Side-chain replacements in a nanobody directed at an SCP2 domain-containing protein

The target is an SCP2 domain-containing protein from a Candidatus Lokiarchaeota archaeon.

Target sequence: MSEIENAFEIIRKGFNKELASKLRRKLIIEYFIQGEKGGIWSITIYNGKLQIIKEKAGDPDIRLRFSSGNCLLRYYRKEFSELEGFNSGCLFLSGSLTLLFHYYRIIGFKS

Starting nanobody, numbered sequentially rather than by an antibody scheme: QVQLAETGGGLVQPGGARTLSCAASESISNFPILGWYRQAPGKPRELVAEILDNGILVYGDSLKGRFTISRDNAANTVNLQMNNLAPEDTALYYCNAIRLILLKGLDYWGQGTQVTVSS

Modelled complex:
Amino acid sequence: MSEIENAFEIIRKGFNKELASKLRRKLIIEYFIQGEKGGIWSITIYNGKLQIIKEKAGDPDIRLRFSSGNCLLRYYRKEFSELEGFNSGCLFLSGSLTLLFHYYRIIGFKS
Amino acid sequence: QVQLAETGGGLVQPGGARTLSCAASESISNFPILGWYRQAPGKPRELVAEILDNGILVYGDSLKGRFTISRDNAANTVNLQMNNLAPEDTALYYCNAIRLILLKGLDYWGQGTQVTVSS
Repeated sequence: MSEIENAFEIIRKGFNKELASKLRRKLIIEYFIQGEKGGIWSITIYNGKLQIIKEKAGDPDIRLRFSSGNCLLRYYRKEFSELEGFNSGCLFLSGSLTLLFHYYRIIGFKS
Repeated sequence: QVQLAETGGGLVQPGGARTLSCAASESISNFPILGWYRQAPGKPRELVAEILDNGILVYGDSLKGRFTISRDNAANTVNLQMNNLAPEDTALYYCNAIRLILLKGLDYWGQGTQVTVSS
């Protein structure tokens, strides 16, 4: 599996269906991965289900940009912090920090 | 230290209604996530409702439609309106506030207010 696929597998394994089912609207997270084999993925959380597709899924609540698939994988392996990712240019984000925090609770990703 | 104080608990008849209120020692606008939790005897604490700073609502599965969370900026409170109460709603109800530092959440909790629905 590619580094990008491995990173999304970490997200799938952490997904908490019970917590996700309590959210009363669709949550859309857009991932833009730069570099070869990169592109745009969307994660949609709705009705306690997580869907990952390699395309845009409308108006995202959160946009995350990673400079490479390696950066994406290392981040979800907790090999560097958000601040370190911002400073290195590996990680950029826009959108609601509150929704990003809630998304991270749903996928079991805690700093 | 942030202080949260719940009020509005007490004894209520089945089918009755109650509004719980949580007053904060600082502006509730400082907390992007505010919520109510409850704990019945012998059960784990469970989410009742949350309200996010953009107005998005999160409700526990069995509570939707009977319970409504809201912010009252003028009173500096977060409120839980409970309707059509049943004995299974008997629990200690806690106010929760989360401050975000980047992506780390700092949780603050009240002491809780008891709601008892007679059988």

All structures and binding effects described here are computed, and none is measured.

1. The first step applies P32N, L102K and L103I to the starting nanobody, the initial parent sequence, and predicted binding moves sharply downward. In the parent, P32 of CDR1 rests against target T98. In CDR3, L102 grazes target E82, L83 and F86, while L103 nestles among target E82, L100, F101 and Y104. The variant cannot be placed reliably on the target. Added polarity or isoleucine's different branching may disturb these largely nonpolar contacts, and the parent is kept.

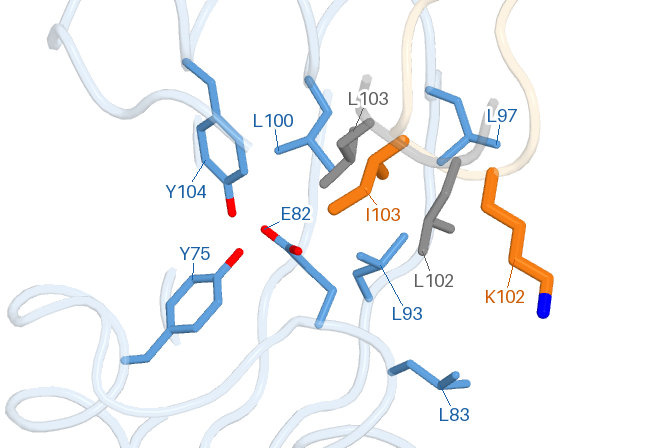
L103I and L102K near target E82, L83, L100 and Y104, with old side chains in gray, new ones in orange and target residues in blue. The close-ups each come from a single predicted structure, whose polar contacts are dashed; the description keeps to bonds found in a majority of the models.

2. With the CDR2 replacements L52Q and Y59Q, the nanobody is predicted to perform far worse than the parent sequence. Binder L52 lies against target T98, while binder Y59 forms a backbone-to-backbone hydrogen bond with target K22 and leans on target R24. No dependable complex emerges for the variant. Glutamine retains the backbone groups, so the loss of nonpolar side-chain surface is a plausible cause. Both replacements are dropped.

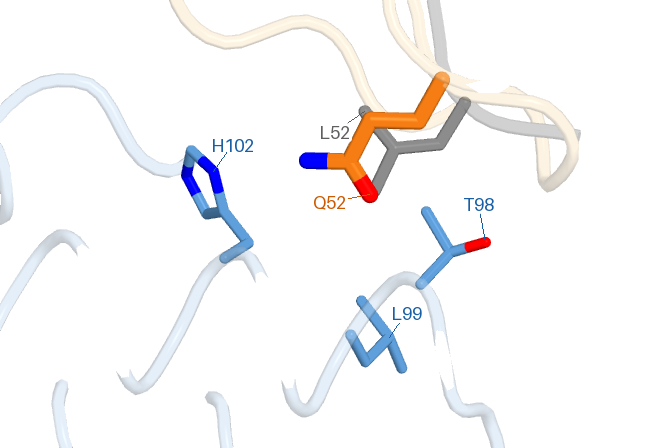
L52Q beside target T98, L99 and H102.

3. For E50W with L102N, the computed binding outlook is strongly negative. E50 in CDR2 forms a salt bridge with target R105, which the bulky, uncharged tryptophan cannot reproduce. Asparagine, meanwhile, puts a polar group where binder L102 brushes target L83 and F86. The variant's position on the target is uncertain, and although the missing charge pair is a natural suspect, its share is unknown. The parent stands.

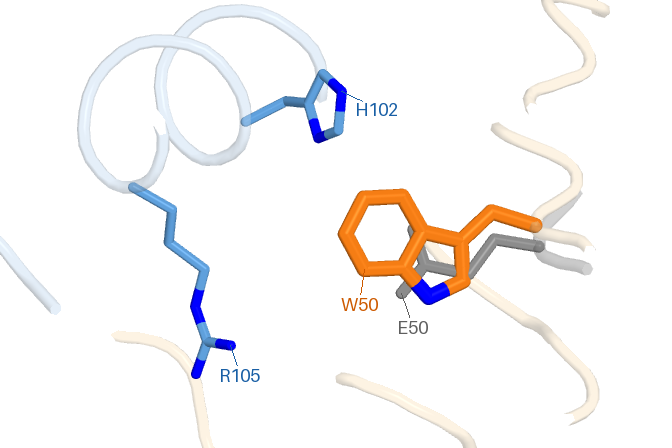
E50W with target H102 and R105.

4. Versus the parent sequence, the variant carrying L52P and L103F is predicted to be the weaker binder. Proline removes the binder leucine that meets target T98 and constrains the CDR2 backbone. Phenylalanine puts a broad, rigid ring where binder L103 fits against target L100, F101 and Y104. No trustworthy arrangement is found, which suggests that nonpolar character alone does not ensure a fit. Neither replacement is retained.

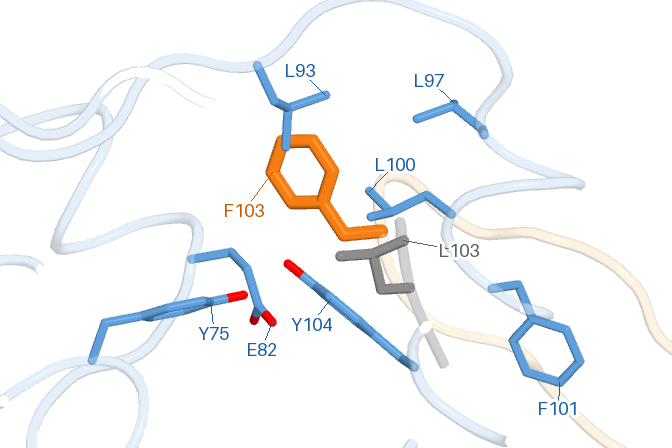
L103F among target E82, L97, L100, F101 and Y104.

5. The CDR2 pair N54G and V58I receives a predicted verdict of highly beneficial. Binder I58 keeps valine's contacts with target K22 and L23 and, being one carbon larger, also reaches target H102. Glycine gives up the faint touch of binder N54 on target R25 and L99. Framework D61 also approaches the like-charged target E18, which would not be expected to help. Fuller packing at position 58 may explain the gain, though glycine's flexibility could contribute. This variant becomes the parent.

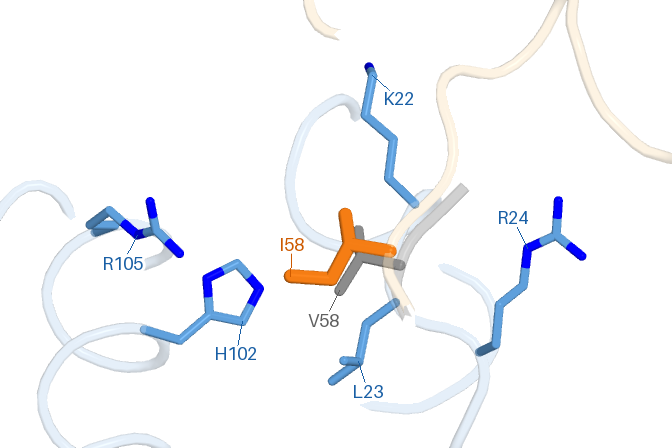
V58I with target K22, L23, R24, H102 and R105.

6. When L57R and G105D are introduced, the modelled complex is much weaker. L57 in CDR2 shares a backbone hydrogen bond with target R24, and G105 in CDR3 lies just within reach of target F101. The variant has no reliable placement. Arginine may be repelled by the basic target segment from K22 to R25, and aspartate may be unwelcome beside an aromatic ring. The parent is unchanged.

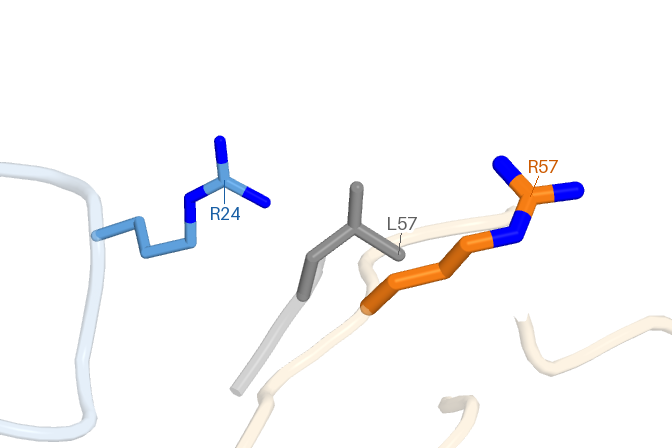
L57R next to target R24.

7. After L102G and L103F in CDR3, predicted binding falls steeply relative to the parent sequence. Binder L102 has no lasting target contact in this parent, but glycine could loosen the loop that presents binder L103 to target E82, L100, F101 and Y104. As in step 4, a variant with phenylalanine at 103 yields no credible complex, although that replacement again has a companion. Both are discarded.

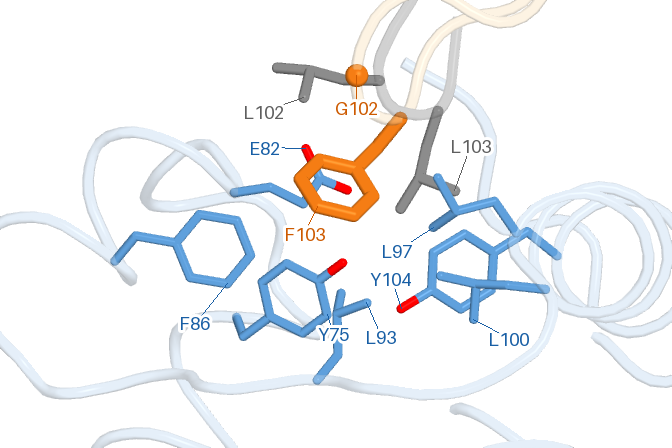
L103F and L102G near target Y75, E82, F86, L100 and Y104.

8. The D53Y and Y59V form, altered in CDR2, performs far worse than the parent sequence in the prediction. Binder D53 contacts target T98 and hydrogen-bonds to it, whereas tyrosine only skims it. Binder V59 preserves the backbone bond to target K22 and trades tyrosine's packing against target R24 for a hydrogen bond involving the backbone. Binder L103 loses target F101, and binder D61 leaves target E18. The weakened hold on T98 and F101 probably outweighs any relief of repulsion, and the parent remains.

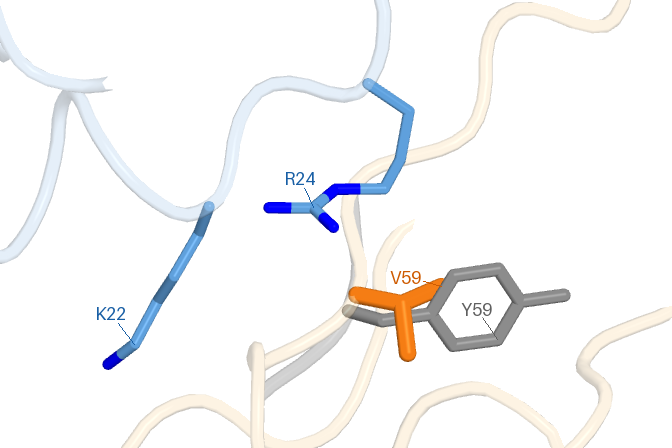
Y59V with target K22 and R24.

9. For P32A in CDR1 with D107K in CDR3, the predicted binding outlook is positive. Alanine maintains proline's contact with target T98. Binder D107 has no stable partner, but the longer lysine hydrogen-bonds to the backbone of S111, the last residue of the target chain. Binder L103 gains target L97 and K110, while binder L57 loses its backbone bond to target R24 and binder I58 loses target L23. Better seating of CDR3 appears to outweigh these losses, and both replacements pass into the new parent.

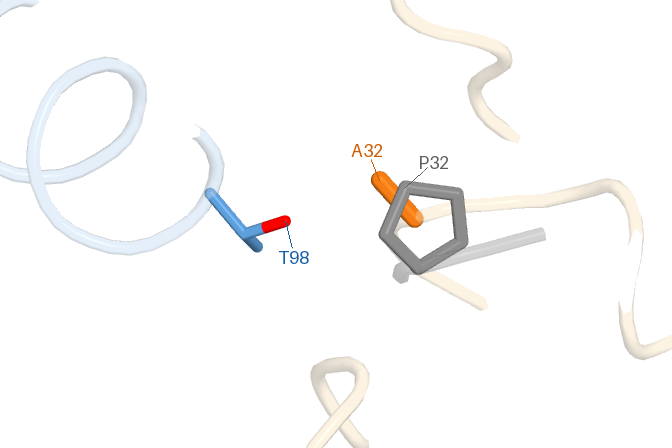
P32A beside target T98.

10. Against this parent sequence, the variant with Y59F, L102M and G105R is expected to be much the weaker binder. Phenylalanine removes only the hydroxyl of binder Y59, whose bond to target K22 uses the backbone. Flexible methionine replaces binder L102, now resting on target F86, and arginine adds bulk and charge where binder G105 grazes target F101. Arginine is the most drastic change, but without a well-defined complex the cause stays open. None is kept.

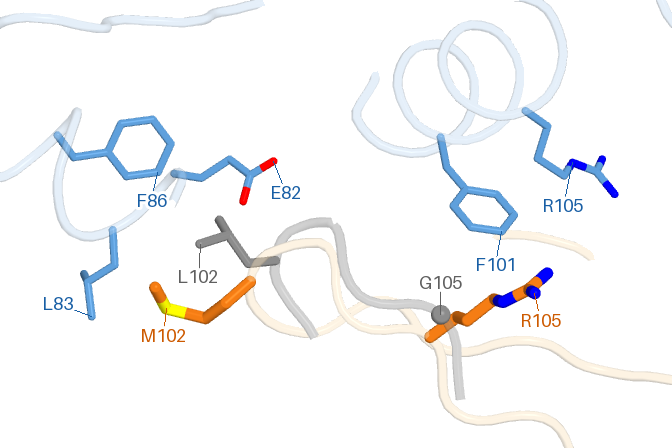
L102M and G105R near target E82, L83, F86, F101 and R105.

11. Taken together, G55D in CDR2 and K107S in CDR3 are computed to be severely detrimental. Short serine loses the bond from binder K107 to target S111. Binder position 55 makes no persistent contact as either residue, yet the hydrogen bonds from binder D53 to target T98 and from binder Y59 to target K22 vanish, although binder I58 regains target L23. Aspartate may distort a turn that relies on glycine, compounding the loss of lysine. The parent is retained.

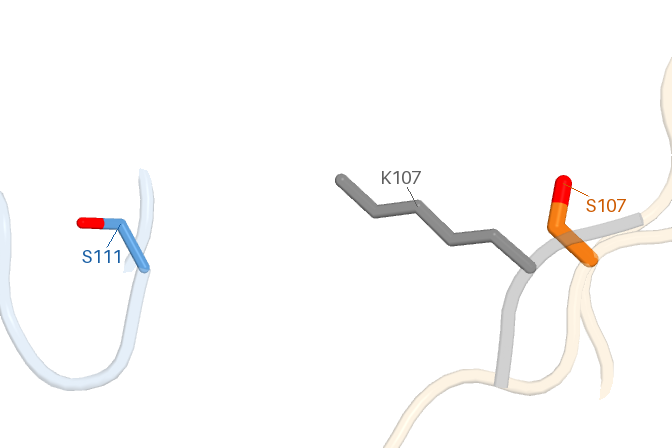
K107S with target S111.

12. When I33Q and L103M are introduced, the predicted complex weakens greatly. I33 in CDR1 spans target T98 and F101, and binder L103 sits among target E82, L97, L100, F101, Y104 and K110. The variant finds no convincing position. Both replacements exchange a branched hydrocarbon for a more flexible or polar chain around target F101, which plausibly loosens the nonpolar center of the interface. They are set aside.

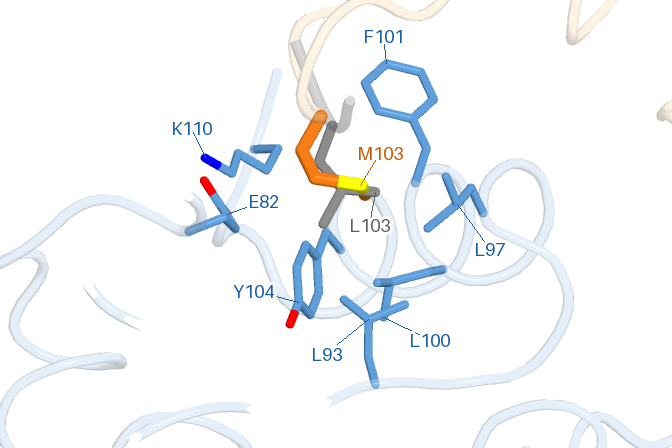
L103M among target E82, L97, L100, F101, Y104 and K110.

13. With D53S and L100F, modelled binding moves far below that of the parent sequence. Serine is shorter than binder D53 and uncharged, so it may not sustain the hydrogen bond to target T98. Binder L100 in CDR3 fits against target L97, T98 and F101, where a ring could be too large. These remain inferences, since the variant cannot be positioned with any certainty. The parent carries on.

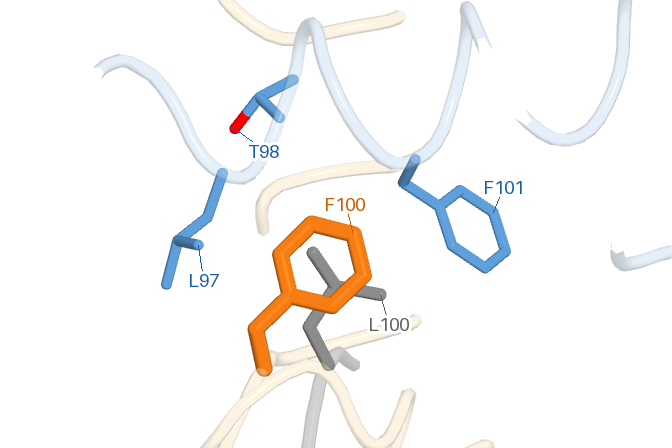
Binder L100F against target L97, T98 and F101.

14. The form carrying F31L, G54D and I56T is predicted to perform better than the parent sequence. Binder position 31 in CDR1 has no regular target contact before or after. In CDR2, D54 forms a salt bridge with target R25 where glycine offers nothing, and T56 keeps isoleucine's contact with R25 while releasing target L99. Binder L57 recovers its backbone bond to target R24 and lies against it, and binder I58 regains target L23. Charge pairing with this basic loop is the likeliest benefit, though it is not isolated. All three enter the parent.

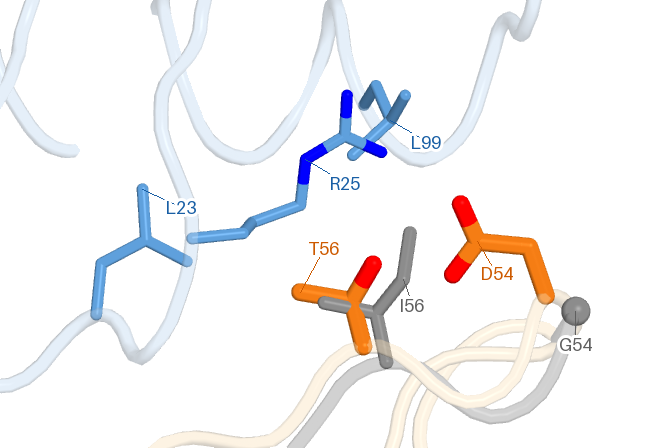
I56T and G54D with target L23, R25 and L99.

15. For L52F with L102I, the computed binding outlook is about neutral. Binder F52 keeps leucine's contact with target T98 and extends to target L99 and H102, while binder I102 meets target F86 just as leucine does. Both sites appear to accept these hydrophobic alternatives, but the wider contact brings no evident gain, so the parent stays.

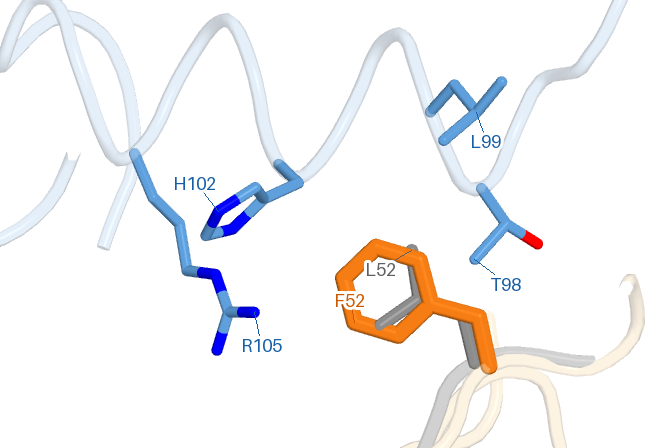
L52F with target T98, L99, H102 and R105.

16. Versus the parent sequence, the L103E and G105L variant is predicted to be by far the weaker binder. Binder E103 abandons all of leucine's partners, including target L97, L100, F101 and Y104, and contacts target L83 instead. Binder L105 presses on target F101, which glycine only brushes, while binder I98 loses that ring. A carboxylate probably suits this hydrophobic site poorly, especially near target E82, and L105 may compete with I98 for space. Neither is adopted.

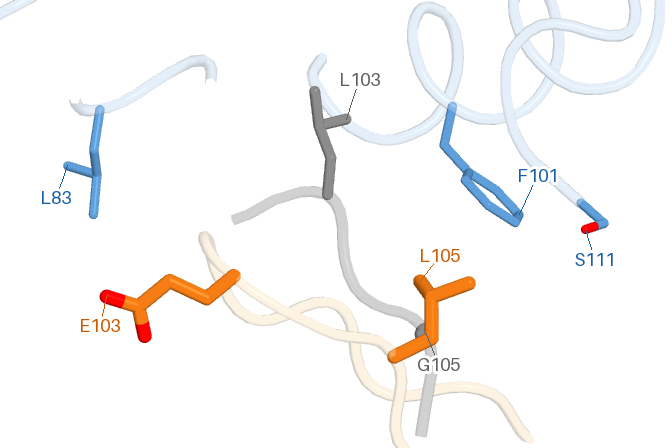
L103E and G105L with target L83, F101 and S111, the old binder being laid onto the new pose.

The best design overall is the parent from step 14, which differs from the start by F31L, P32A, N54D, I56T, V58I and D107K. It is predicted to bind far better than the starting nanobody, and its interface is modelled with confidence.

Final sequence: QVQLAETGGGLVQPGGARTLSCAASESISNLAILGWYRQAPGKPRELVAEILDDGTLIYGDSLKGRFTISRDNAANTVNLQMNNLAPEDTALYYCNAIRLILLKGLKYWGQGTQVTVSS

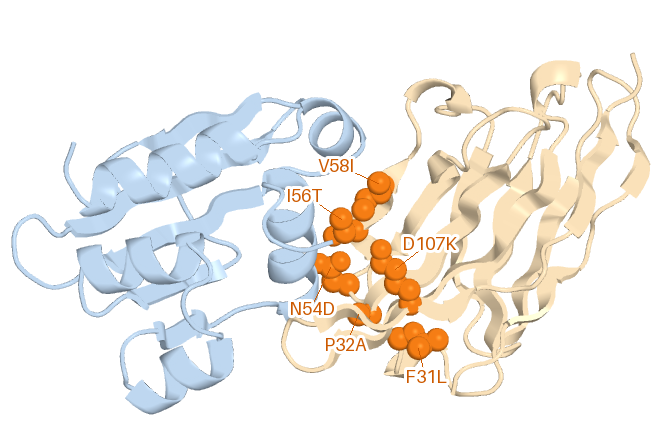
The whole final complex, with the target in pale blue, the binder in pale orange and side chains that differ from the start as orange spheres.

The predictions favor a binder that covers the target's helical surface from L97 to Y104 with aliphatic side chains. Binder I33, I98, L100 and L103 surround target F101, and every variant that replaces L103 fares worse, even with another hydrophobic residue. Target T98 is met by a small residue at binder position 32, leucine or phenylalanine at 52, and a hydrogen-bonding aspartate at 53. Target F86 suits leucine or isoleucine at binder position 102.

Along the target's basic segment from K22 to R25, the predictions favor backbone hydrogen bonds from binder L57 and Y59, with isoleucine at 58 also reaching target H102. Complementary groups complete the interface: binder D54 for target R25, binder E50 for target R105, and binder K107 for the backbone of target S111.

The changes to avoid appear to be added charge or polarity at binder positions 33, 52, 102 and 103, aromatic rings at 100 and 103, arginine at 57, and loss of Y59 or the glycines at 55 and 105. Because every step combines replacements, these preferences are inferred from groups of changes rather than established for single residues.